# Point mutations in a minibinder against a LytTR family regulator

The target was a LytTR family transcriptional regulator from Cytophagales, or possibly one domain of it: MSTASTASSARANAEELQNLRLYQREVGQQSFPVANLVFLQSETNYTWLYWQDGKRMLMPRTLKFYEPKLPKQHFFRLHRNCVVNARYIVAIEREQGGIFVVLTTGERLAISRRRWTAVKQFIHQYKLSMAN

The starting binder had 70 residues: QRLRFRSDDEASDEAADAAQEAFYRLARERGVSEDDDAAFNRLFVEFIDEGVRSGALADLAEYFGVPLEQ

Backbone model:
């Protein structure tokens, strides 16, 4: 049995099953599969979590708090204020005014010019890893 | 400048900015560090509860979340 291939697959699956445990007023404690998190958009002192069902949550934390909790094989930093789940990326569009990642949910997220080459490489490698 | 993610509630984004600025100001006044997860989360819950009770944050009540596992 190939330990490297099996371990890599098992690790990826385990990280896809990761949950964020959150408390919301009026609903109580809930577990949210990280796989359902589409992207995170931070501001100065807080972060919006955007979920695949179209809802968003306002969290009193920055991306510094969240990034270590997210599986790195799926989540990629587009720029200092935005992290995206690559599973939801359907296209990259270059238009007047910038370069954008297009999501399955229809949202378009700007890509930092400094990050463009790295984002392209990440998405390419991500698609190759998922095909295997 | 990136094109803004389409939002159905831009007024809520502006309210969120104001609410979070007020919360961080409160945290600084109380000497509560965001590195102290338990104290920081408790203060945020208190802030939100008071804001909803008073009506100041009623429009944001459905959005607020607090991380639990720390």
């Amino acid at each position: 049995m190939s330990t490297a291939s099996t371990a890599s697959s098992a690790r990826a699956n385990a990280e896809e099953l990761q949950n964020l445990r959150l408390y919301q007023r009026e609903v109580g404690q809930q577990s949210f599969p990280v796989a359902n998190l589409v992207f995170l958009q931070s501001e100065t002192n807080y972060t919006w979590l955007y979920w695949q069902d179209g809802k968003r949550m306002l969290m009193p934390r920055t991306l510094k708090f969240y990034e270590p909790k997210l599986p790195k094989q799926h989540f990629f930093r587009l720029h200092r204020n935005c992290v995206v789940n690559a599973r939801y990326i359907v296209a990259i569009e270059r238009e007047q005014g910038g370069i954008f990642v297009v999501l399955t949910t229809g949202e378009r997220l700007a890509i930092s010019r400094r990050r463009w080459t790295a984002v392209k490489q990440f998405i390419h490698q991500y698609k190759l890893s998922m095909a295997n | 400048q990136r094109l803004r993610f389409r939002s159905d509630d831009e007024a809520s984004d502006e309210a969120a900015d104001a609410a979070q600025e007020a919360f961080y100001r409160l945290a600084r006044e109380r000497g509560v560090s965001e590195d102290d997860d338990a104290a920081f989360n408790r203060l945020f819950v208190e802030f939100i509860d008071e804001g909803v009770r008073s009506g100041a944050l009623a429009d944001l009540a459905e959005y607020f979340g607090v991380p639990l596992e720390q």

The site lay mostly on the target's strands and loops. The binder's first helix rested against target Tyr46 and Leu58, and its second faced target Arg25, Pro60 and Arg61. Its C-terminal tail made backbone hydrogen bonds with target Arg21, Tyr23 and Leu58.

Every structure and binding outcome here was computed, and none was measured. Each mutant was made from, and compared with, the best design up to that point, called the reference.

## 1. Phenylalanine 5 to tyrosine

Changing phenylalanine 5 to tyrosine, in the binder's N-terminal loop, was predicted to favor binding. Phe5 had rested against target Phe39, Tyr50 and Glu107. Tyrosine kept those partners, reached target Leu109 and made a backbone hydrogen bond with target Gln41. Nearby, binder Leu3 settled against target His79 and Ala110. The gain probably came from a better seated loop, and this mutant became the reference.

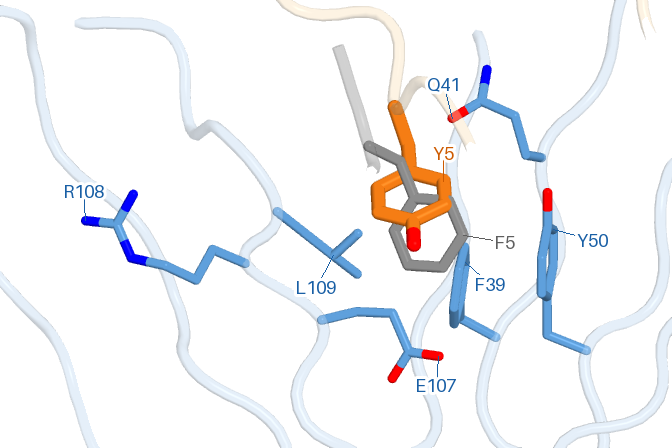
Phenylalanine 5 (gray, old binder laid onto the new pose) to tyrosine (orange), with target Phe39, Gln41, Tyr50, Glu107 and Leu109 in blue. Each close-up shows one of several predicted models, with close polar atoms joined by dashes; the text follows the consensus of the predictions, so the two can differ.

## 2. Asparagine 41 to glutamine

After asparagine 41 was changed to glutamine, the binder was predicted to hold the target far more loosely than the reference did. Asn41, in the second helix, had hydrogen bonded to target Arg61, whereas the mutant had no reliable placement on the target. Glutamine carries the same amide on a longer arm, so reach may have mattered.

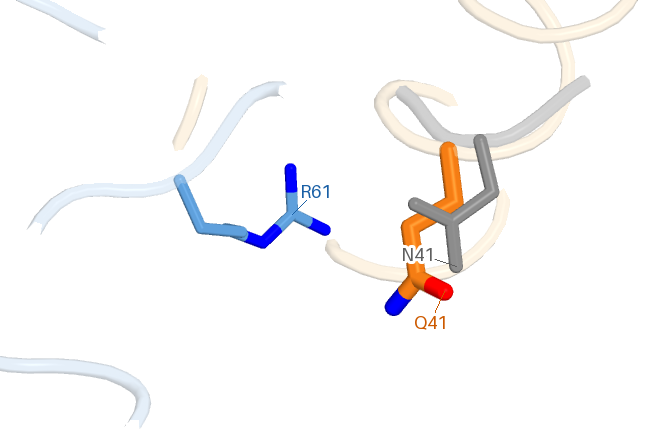
Asparagine 41 to glutamine near target Arg61, with the mutant laid onto the earlier pose.

## 3. Aspartate 49 to glutamate

The sequence with aspartate 49 changed to glutamate bound far more loosely in the prediction. Asp49, also in the second helix, had formed a salt bridge with target Arg25. The charge was preserved, yet no dependable complex emerged, suggesting that the shorter acid suited the spacing.

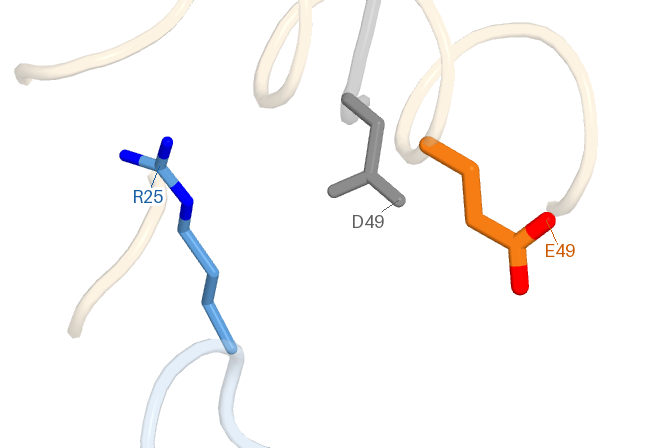
Aspartate 49 to glutamate near target Arg25.

## 4. Proline 67 to tryptophan

With proline 67 changed to tryptophan, the target was predicted to be engaged far better. In the binder's tail, proline had touched target Met59 and Phe65. The much larger indole reached target Leu20, Leu22, Leu49, Tyr66, Lys69 and Leu70, likely burying a greasy pocket that proline could not fill.

The pose also shifted. Binder Asp8 gained a salt bridge with target Arg56 and binder Asp37 met target Phe65, while binder Leu3 lost its contacts and Tyr5 moved to target Gly54. This mutant became the reference, carrying Tyr5 and Trp67.

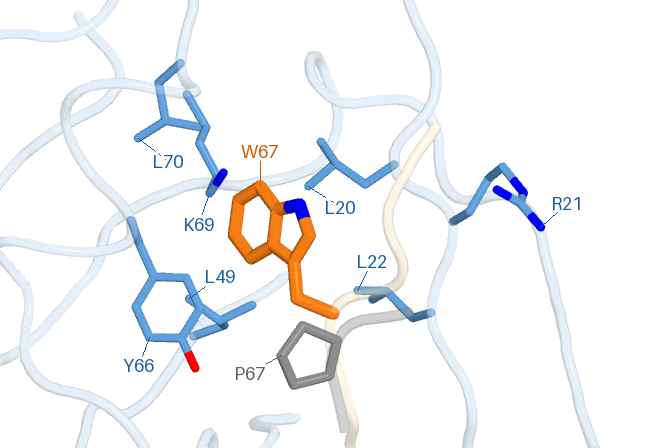
Proline 67 to tryptophan among target Leu20, Leu22, Leu49, Tyr66, Lys69 and Leu70.

## 5. Tyrosine 5 to glutamine

For tyrosine 5 to glutamine, the predicted binding outlook was neutral. Glutamine made no lasting target contact, and the bridge from binder Asp8 to target Arg56 disappeared. In the shifted pose Tyr5 had touched only target Gly54, so there was presumably little to lose. The reference kept its tyrosine.

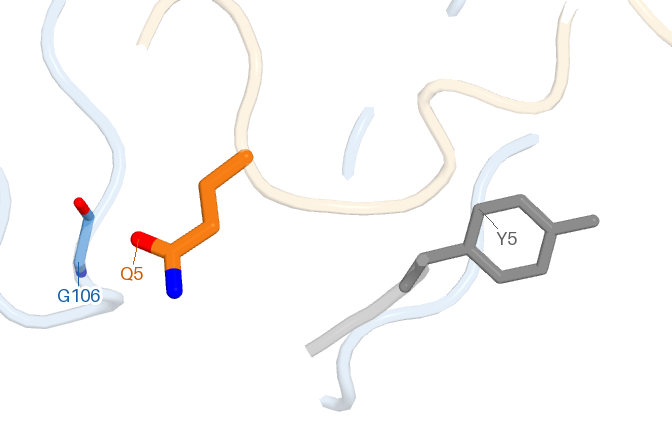
Tyrosine 5 to glutamine near target Gly106, with the old binder laid onto the new pose.

## 6. Leucine 68 to glutamate

Changing leucine 68 to glutamate in the tail was predicted to strongly disfavor binding. Leucine had lain against target Arg21, Leu22, Tyr23 and Gln29. Glutamate kept the backbone hydrogen bond to Arg21 but lost Leu22, and binder Glu69 and Asn41 lost their hydrogen bonds to the target. Even beside an arginine, an acid seemed a poor substitute for nonpolar packing.

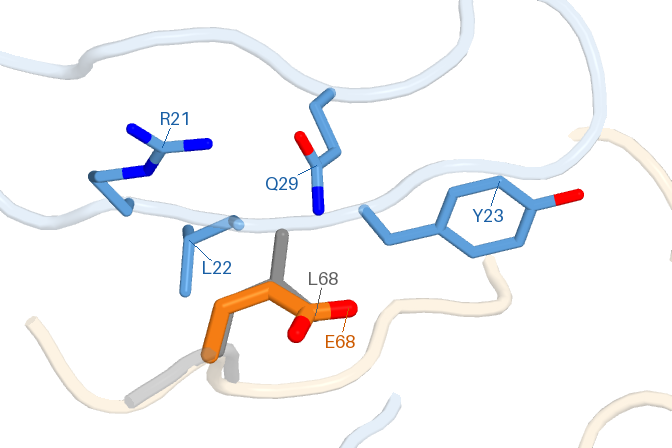
Leucine 68 to glutamate beside target Arg21, Leu22, Tyr23 and Gln29.

## 7. Leucine 68 to alanine

After leucine 68 was changed to alanine, the modelled hold on the target was looser than the reference's. The backbone bond again survived, but the methyl group reached neither Leu22 nor Tyr23 of the target. New contacts from binder Ala16 and Leu60 to target Leu58 did not compensate. The milder penalty suggested that losing bulk here cost less than introducing a charge.

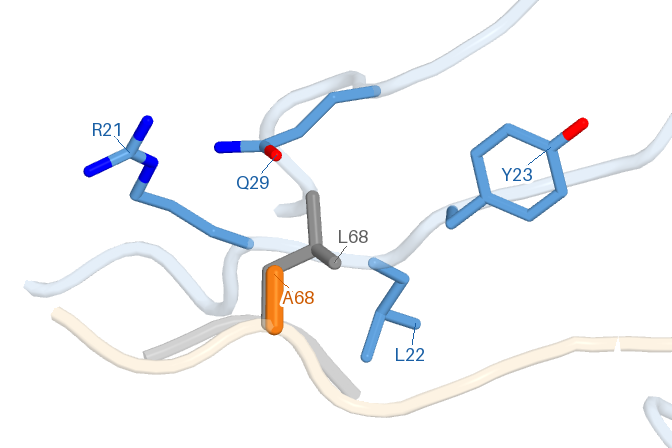
Leucine 68 to alanine beside target Arg21, Leu22, Tyr23 and Gln29.

## 8. Alanine 16 to asparagine

The sequence with alanine 16 changed to asparagine was predicted to bind far more loosely. Ala16, in the first helix, had nestled against target Tyr46 and Trp48. Asparagine instead hydrogen bonded to target Glu43, and the pose shifted. Binder Asp8 and Asp13 lost their bridges to target Arg56, and binder Asp17 lost its hydrogen bond to Tyr46. A polar amide apparently suited this aromatic surface poorly.

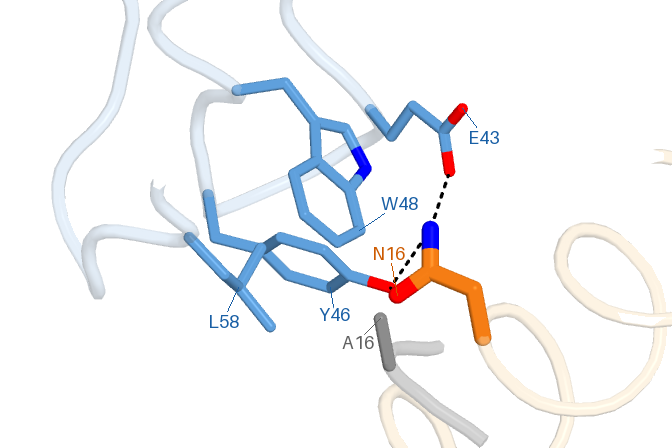
Alanine 16 to asparagine near target Glu43, Tyr46, Trp48 and Leu58.

## 9. Alanine 16 to tyrosine

With alanine 16 changed to tyrosine, the target was engaged about as well as by the reference in the model. The ring kept target Tyr46 and Trp48 and added Leu58, although both bridges to target Arg56 again disappeared. Extra packing may have offset that loss. There was evidently room for a large residue, but alanine stayed in the reference.

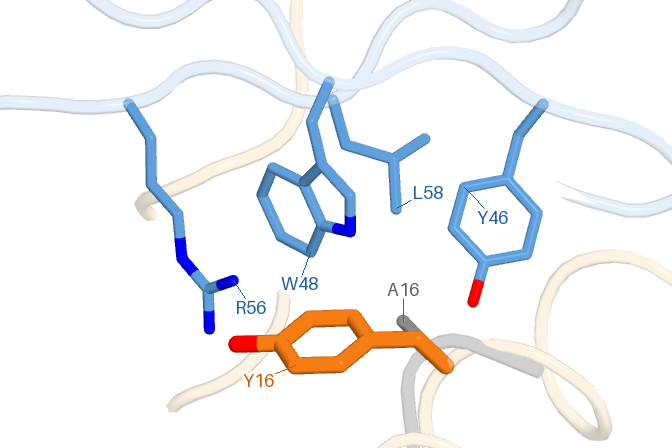
Alanine 16 to tyrosine near target Tyr46, Trp48, Arg56 and Leu58.

## 10. Phenylalanine 44 to leucine

For phenylalanine 44 to leucine, the predicted outlook was strongly negative. Phe44, in the second helix, had leaned on target Pro60, and the mutant could not be placed with confidence. Aromatic faces pair well with proline rings, so hydrophobicity alone may not have been enough. The larger ring might also have supported the binder's own fold.

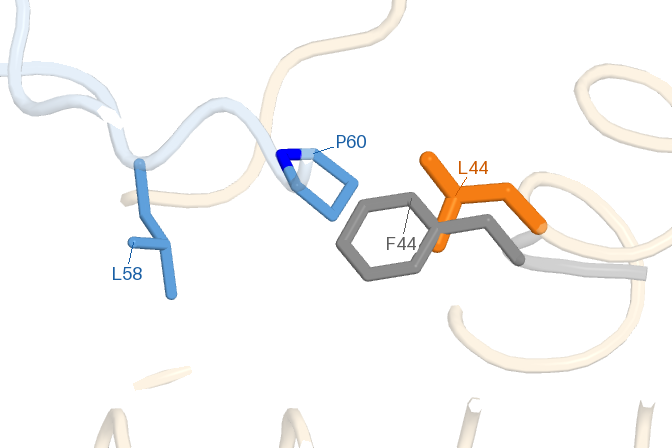
Phenylalanine 44 to leucine near target Leu58 and Pro60.

## 11. Glutamate 34 to serine

Changing glutamate 34 to serine, in the loop before the second helix, strongly disfavored predicted binding. Both residues made the same backbone hydrogen bond with target Arg61, so the local contacts did not explain the result. The pose shifted, however, and binder Asn41 lost its bond to Arg61, while binder Tyr5 and Asp8 also lost contacts.

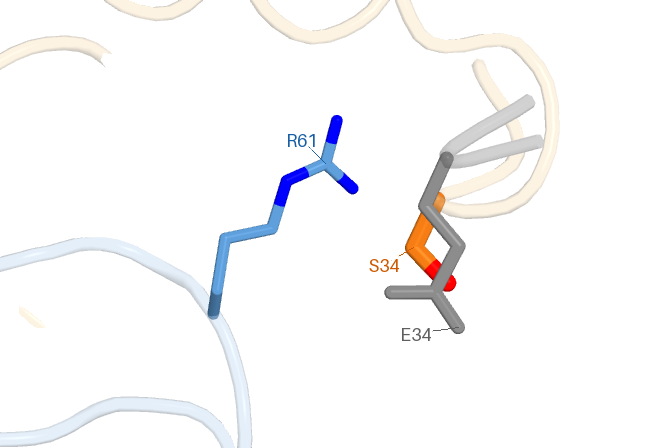
Glutamate 34 to serine near target Arg61.

## 12. Tryptophan 67 to glutamate

After tryptophan 67 was changed to glutamate, the binder was expected to hold the target far more loosely. The indole had filled the pocket around target Leu20, Leu22 and Tyr66, and without it no convincing pose was found. A smaller, charged side chain was probably a poor match for that largely nonpolar space, despite target Lys69 nearby.

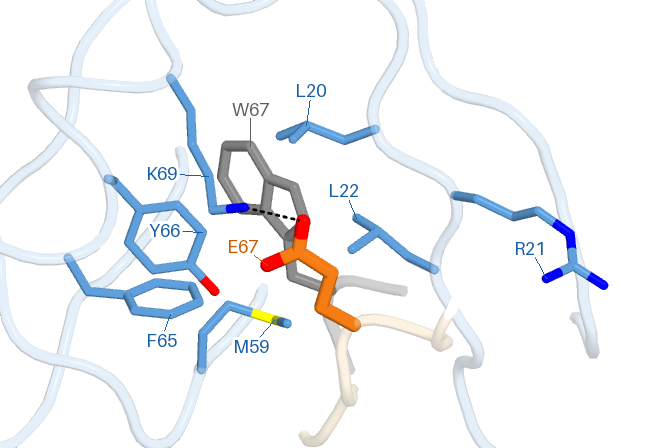
Tryptophan 67 to glutamate among target Leu20, Leu22, Met59, Phe65, Tyr66 and Lys69.

## 13. Aspartate 17 to tyrosine

The sequence with aspartate 17 changed to tyrosine bound far more loosely in the model. Asp17, in the first helix, had hydrogen bonded to target Tyr46 while sitting near the like charge of target Glu43. Tyrosine removed that repulsion, touched target Glu43, Tyr46, Trp48 and Leu58, and hydrogen bonded to Trp48. However, the bond to Tyr46 vanished, as did binder Ala16's packing on it and binder Asn41's bond to target Arg61. Broader contact apparently could not replace that arrangement.

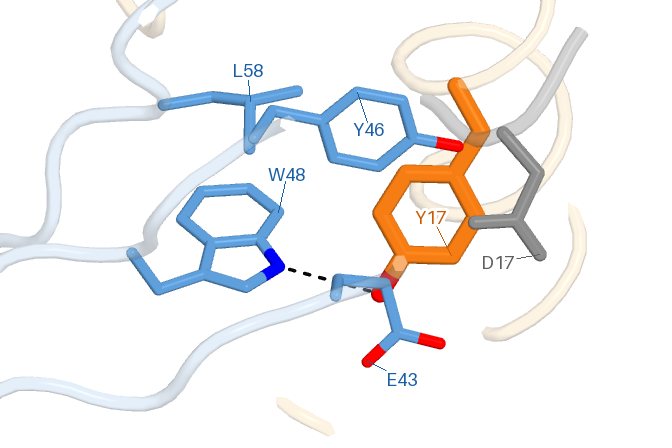
Aspartate 17 to tyrosine near target Glu43, Tyr46, Trp48 and Leu58.

## 14. Aspartate 17 to valine

With aspartate 17 changed to valine, predicted engagement was far worse than the reference's. Valine touched target Tyr46 but could not hydrogen bond to it, and binder Ala16 again lost that ring. Since both replacements shared these losses, the aspartate's hydrogen bond probably helped position the helix. Valine is also a weak helix former.

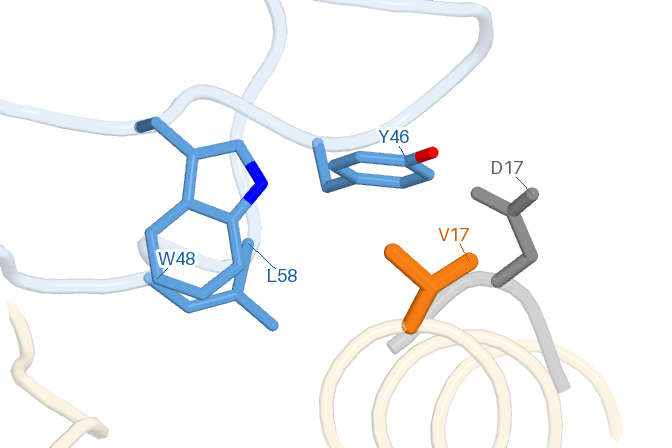
Aspartate 17 to valine near target Tyr46, Trp48 and Leu58.

## 15. Alanine 16 to serine

For alanine 16 to serine, the computed binding outlook was strongly negative. Alanine's fit against target Tyr46 and Trp48 gave way to a complex with no trustworthy pose. Serine is scarcely larger, which pointed to polarity, or a lower helix propensity, rather than crowding.

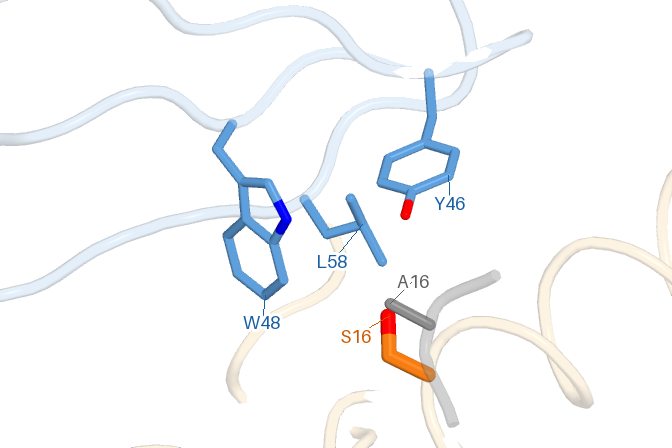
Alanine 16 to serine near target Tyr46, Trp48 and Leu58.

## 16. Alanine 16 to lysine

Changing alanine 16 to lysine was predicted to strongly disfavor binding, again leaving the binder without a reliable placement. Lysine would bring a positive charge to the aromatic patch, close to target Arg56. Taken together, the mutants at this position suggested that a nonpolar or aromatic surface mattered more than size.

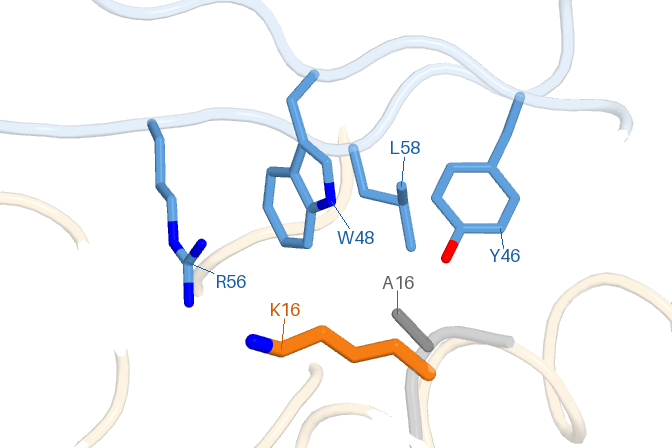
Alanine 16 to lysine near target Tyr46, Trp48, Arg56 and Leu58.

## 17. Glutamine 20 to methionine

After glutamine 20 was changed to methionine, the binder was predicted to hold the target more tightly than the reference did. Gln20, in the first helix, had touched target Tyr46 and Leu58. Methionine kept both and reached target Pro60, its flexible nonpolar chain plausibly suiting that patch better than an amide. Binder Leu3 also returned to target His79 and Ala110, while binder Asp8 lost target Arg56. This mutant became the reference, carrying Tyr5, Met20 and Trp67.

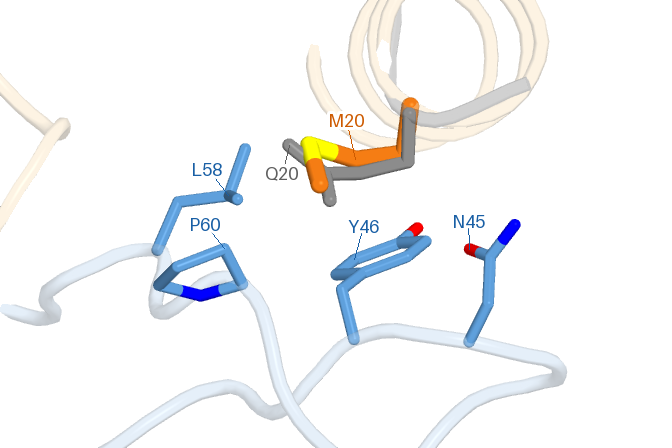
Glutamine 20 to methionine near target Asn45, Tyr46, Leu58 and Pro60.

## 18. Tryptophan 67 to glutamate, with Met20

The sequence with tryptophan 67 changed to glutamate, now alongside Met20, was predicted to bind more loosely. Tryptophan had contacted target Leu20, Leu22, Met59, Phe65, Tyr66 and Lys69, of which glutamate kept only Leu22 and Phe65. The penalty was milder than before and the complex still had a usable pose, perhaps because Met20 steadied the rest of the interface.

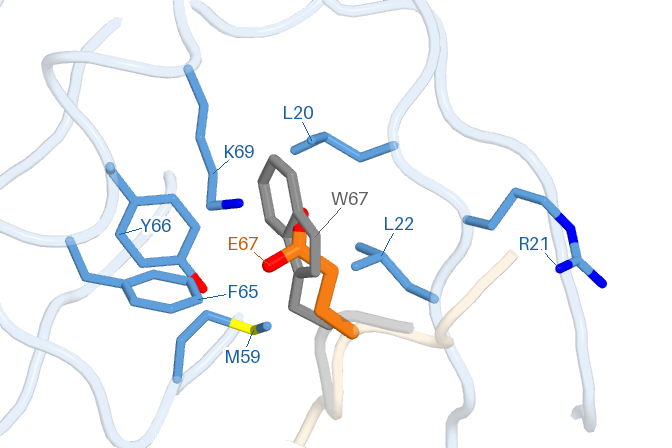
Tryptophan 67 to glutamate among target Leu20, Leu22, Met59, Phe65, Tyr66 and Lys69.

## The resulting design

The best design was mutant 17, combining phenylalanine 5 to tyrosine, glutamine 20 to methionine and proline 67 to tryptophan. It was predicted to bind far better than the start, with a confidently modelled interface.

Its sequence was: QRLRYRSDDEASDEAADAAMEAFYRLARERGVSEDDDAAFNRLFVEFIDEGVRSGALADLAEYFGVWLEQ

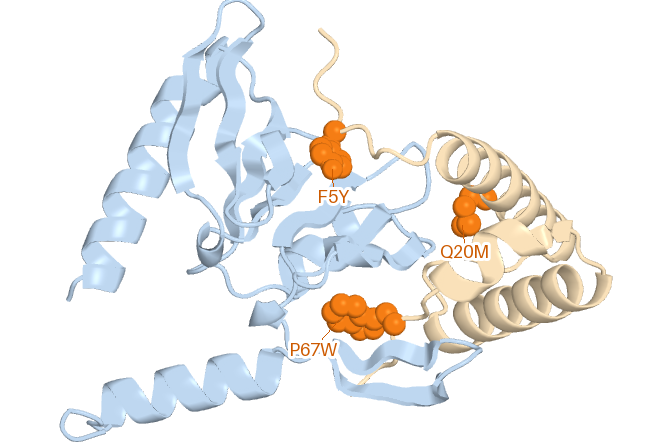
The final complex, with the target pale blue, the binder pale orange and the side chains that differ from the start as orange spheres.

## What this target wants from a binder

The predictions favored large nonpolar side chains in the binder's tail, alongside its backbone pairing with the target. Tryptophan at 67 filled the pocket around target Leu20, Leu22 and Tyr66, and leucine at 68 covered target Leu22 and Tyr23.

On the first helix, they favored alanine or tyrosine at 16 and methionine at 20, facing the target's Tyr46, Trp48, Leu58 and Pro60 patch. Phenylalanine at binder position 44 covered Pro60 from the second helix. Tyrosine at 5 helped when it lay against target Phe39 and Tyr50, but was dispensable in the pose where it had moved away.

Among the binder's polar residues, they favored keeping Asp17 for target Tyr46, Glu34 and Asn41 for target Arg61, and Asp49 for target Arg25. The changes they disfavored were acids at 67 or 68, trimming 44 or 68, asparagine, serine or lysine at 16, giving up the hydrogen bond at 17, serine at 34, and lengthening 41 or 49 by even one carbon.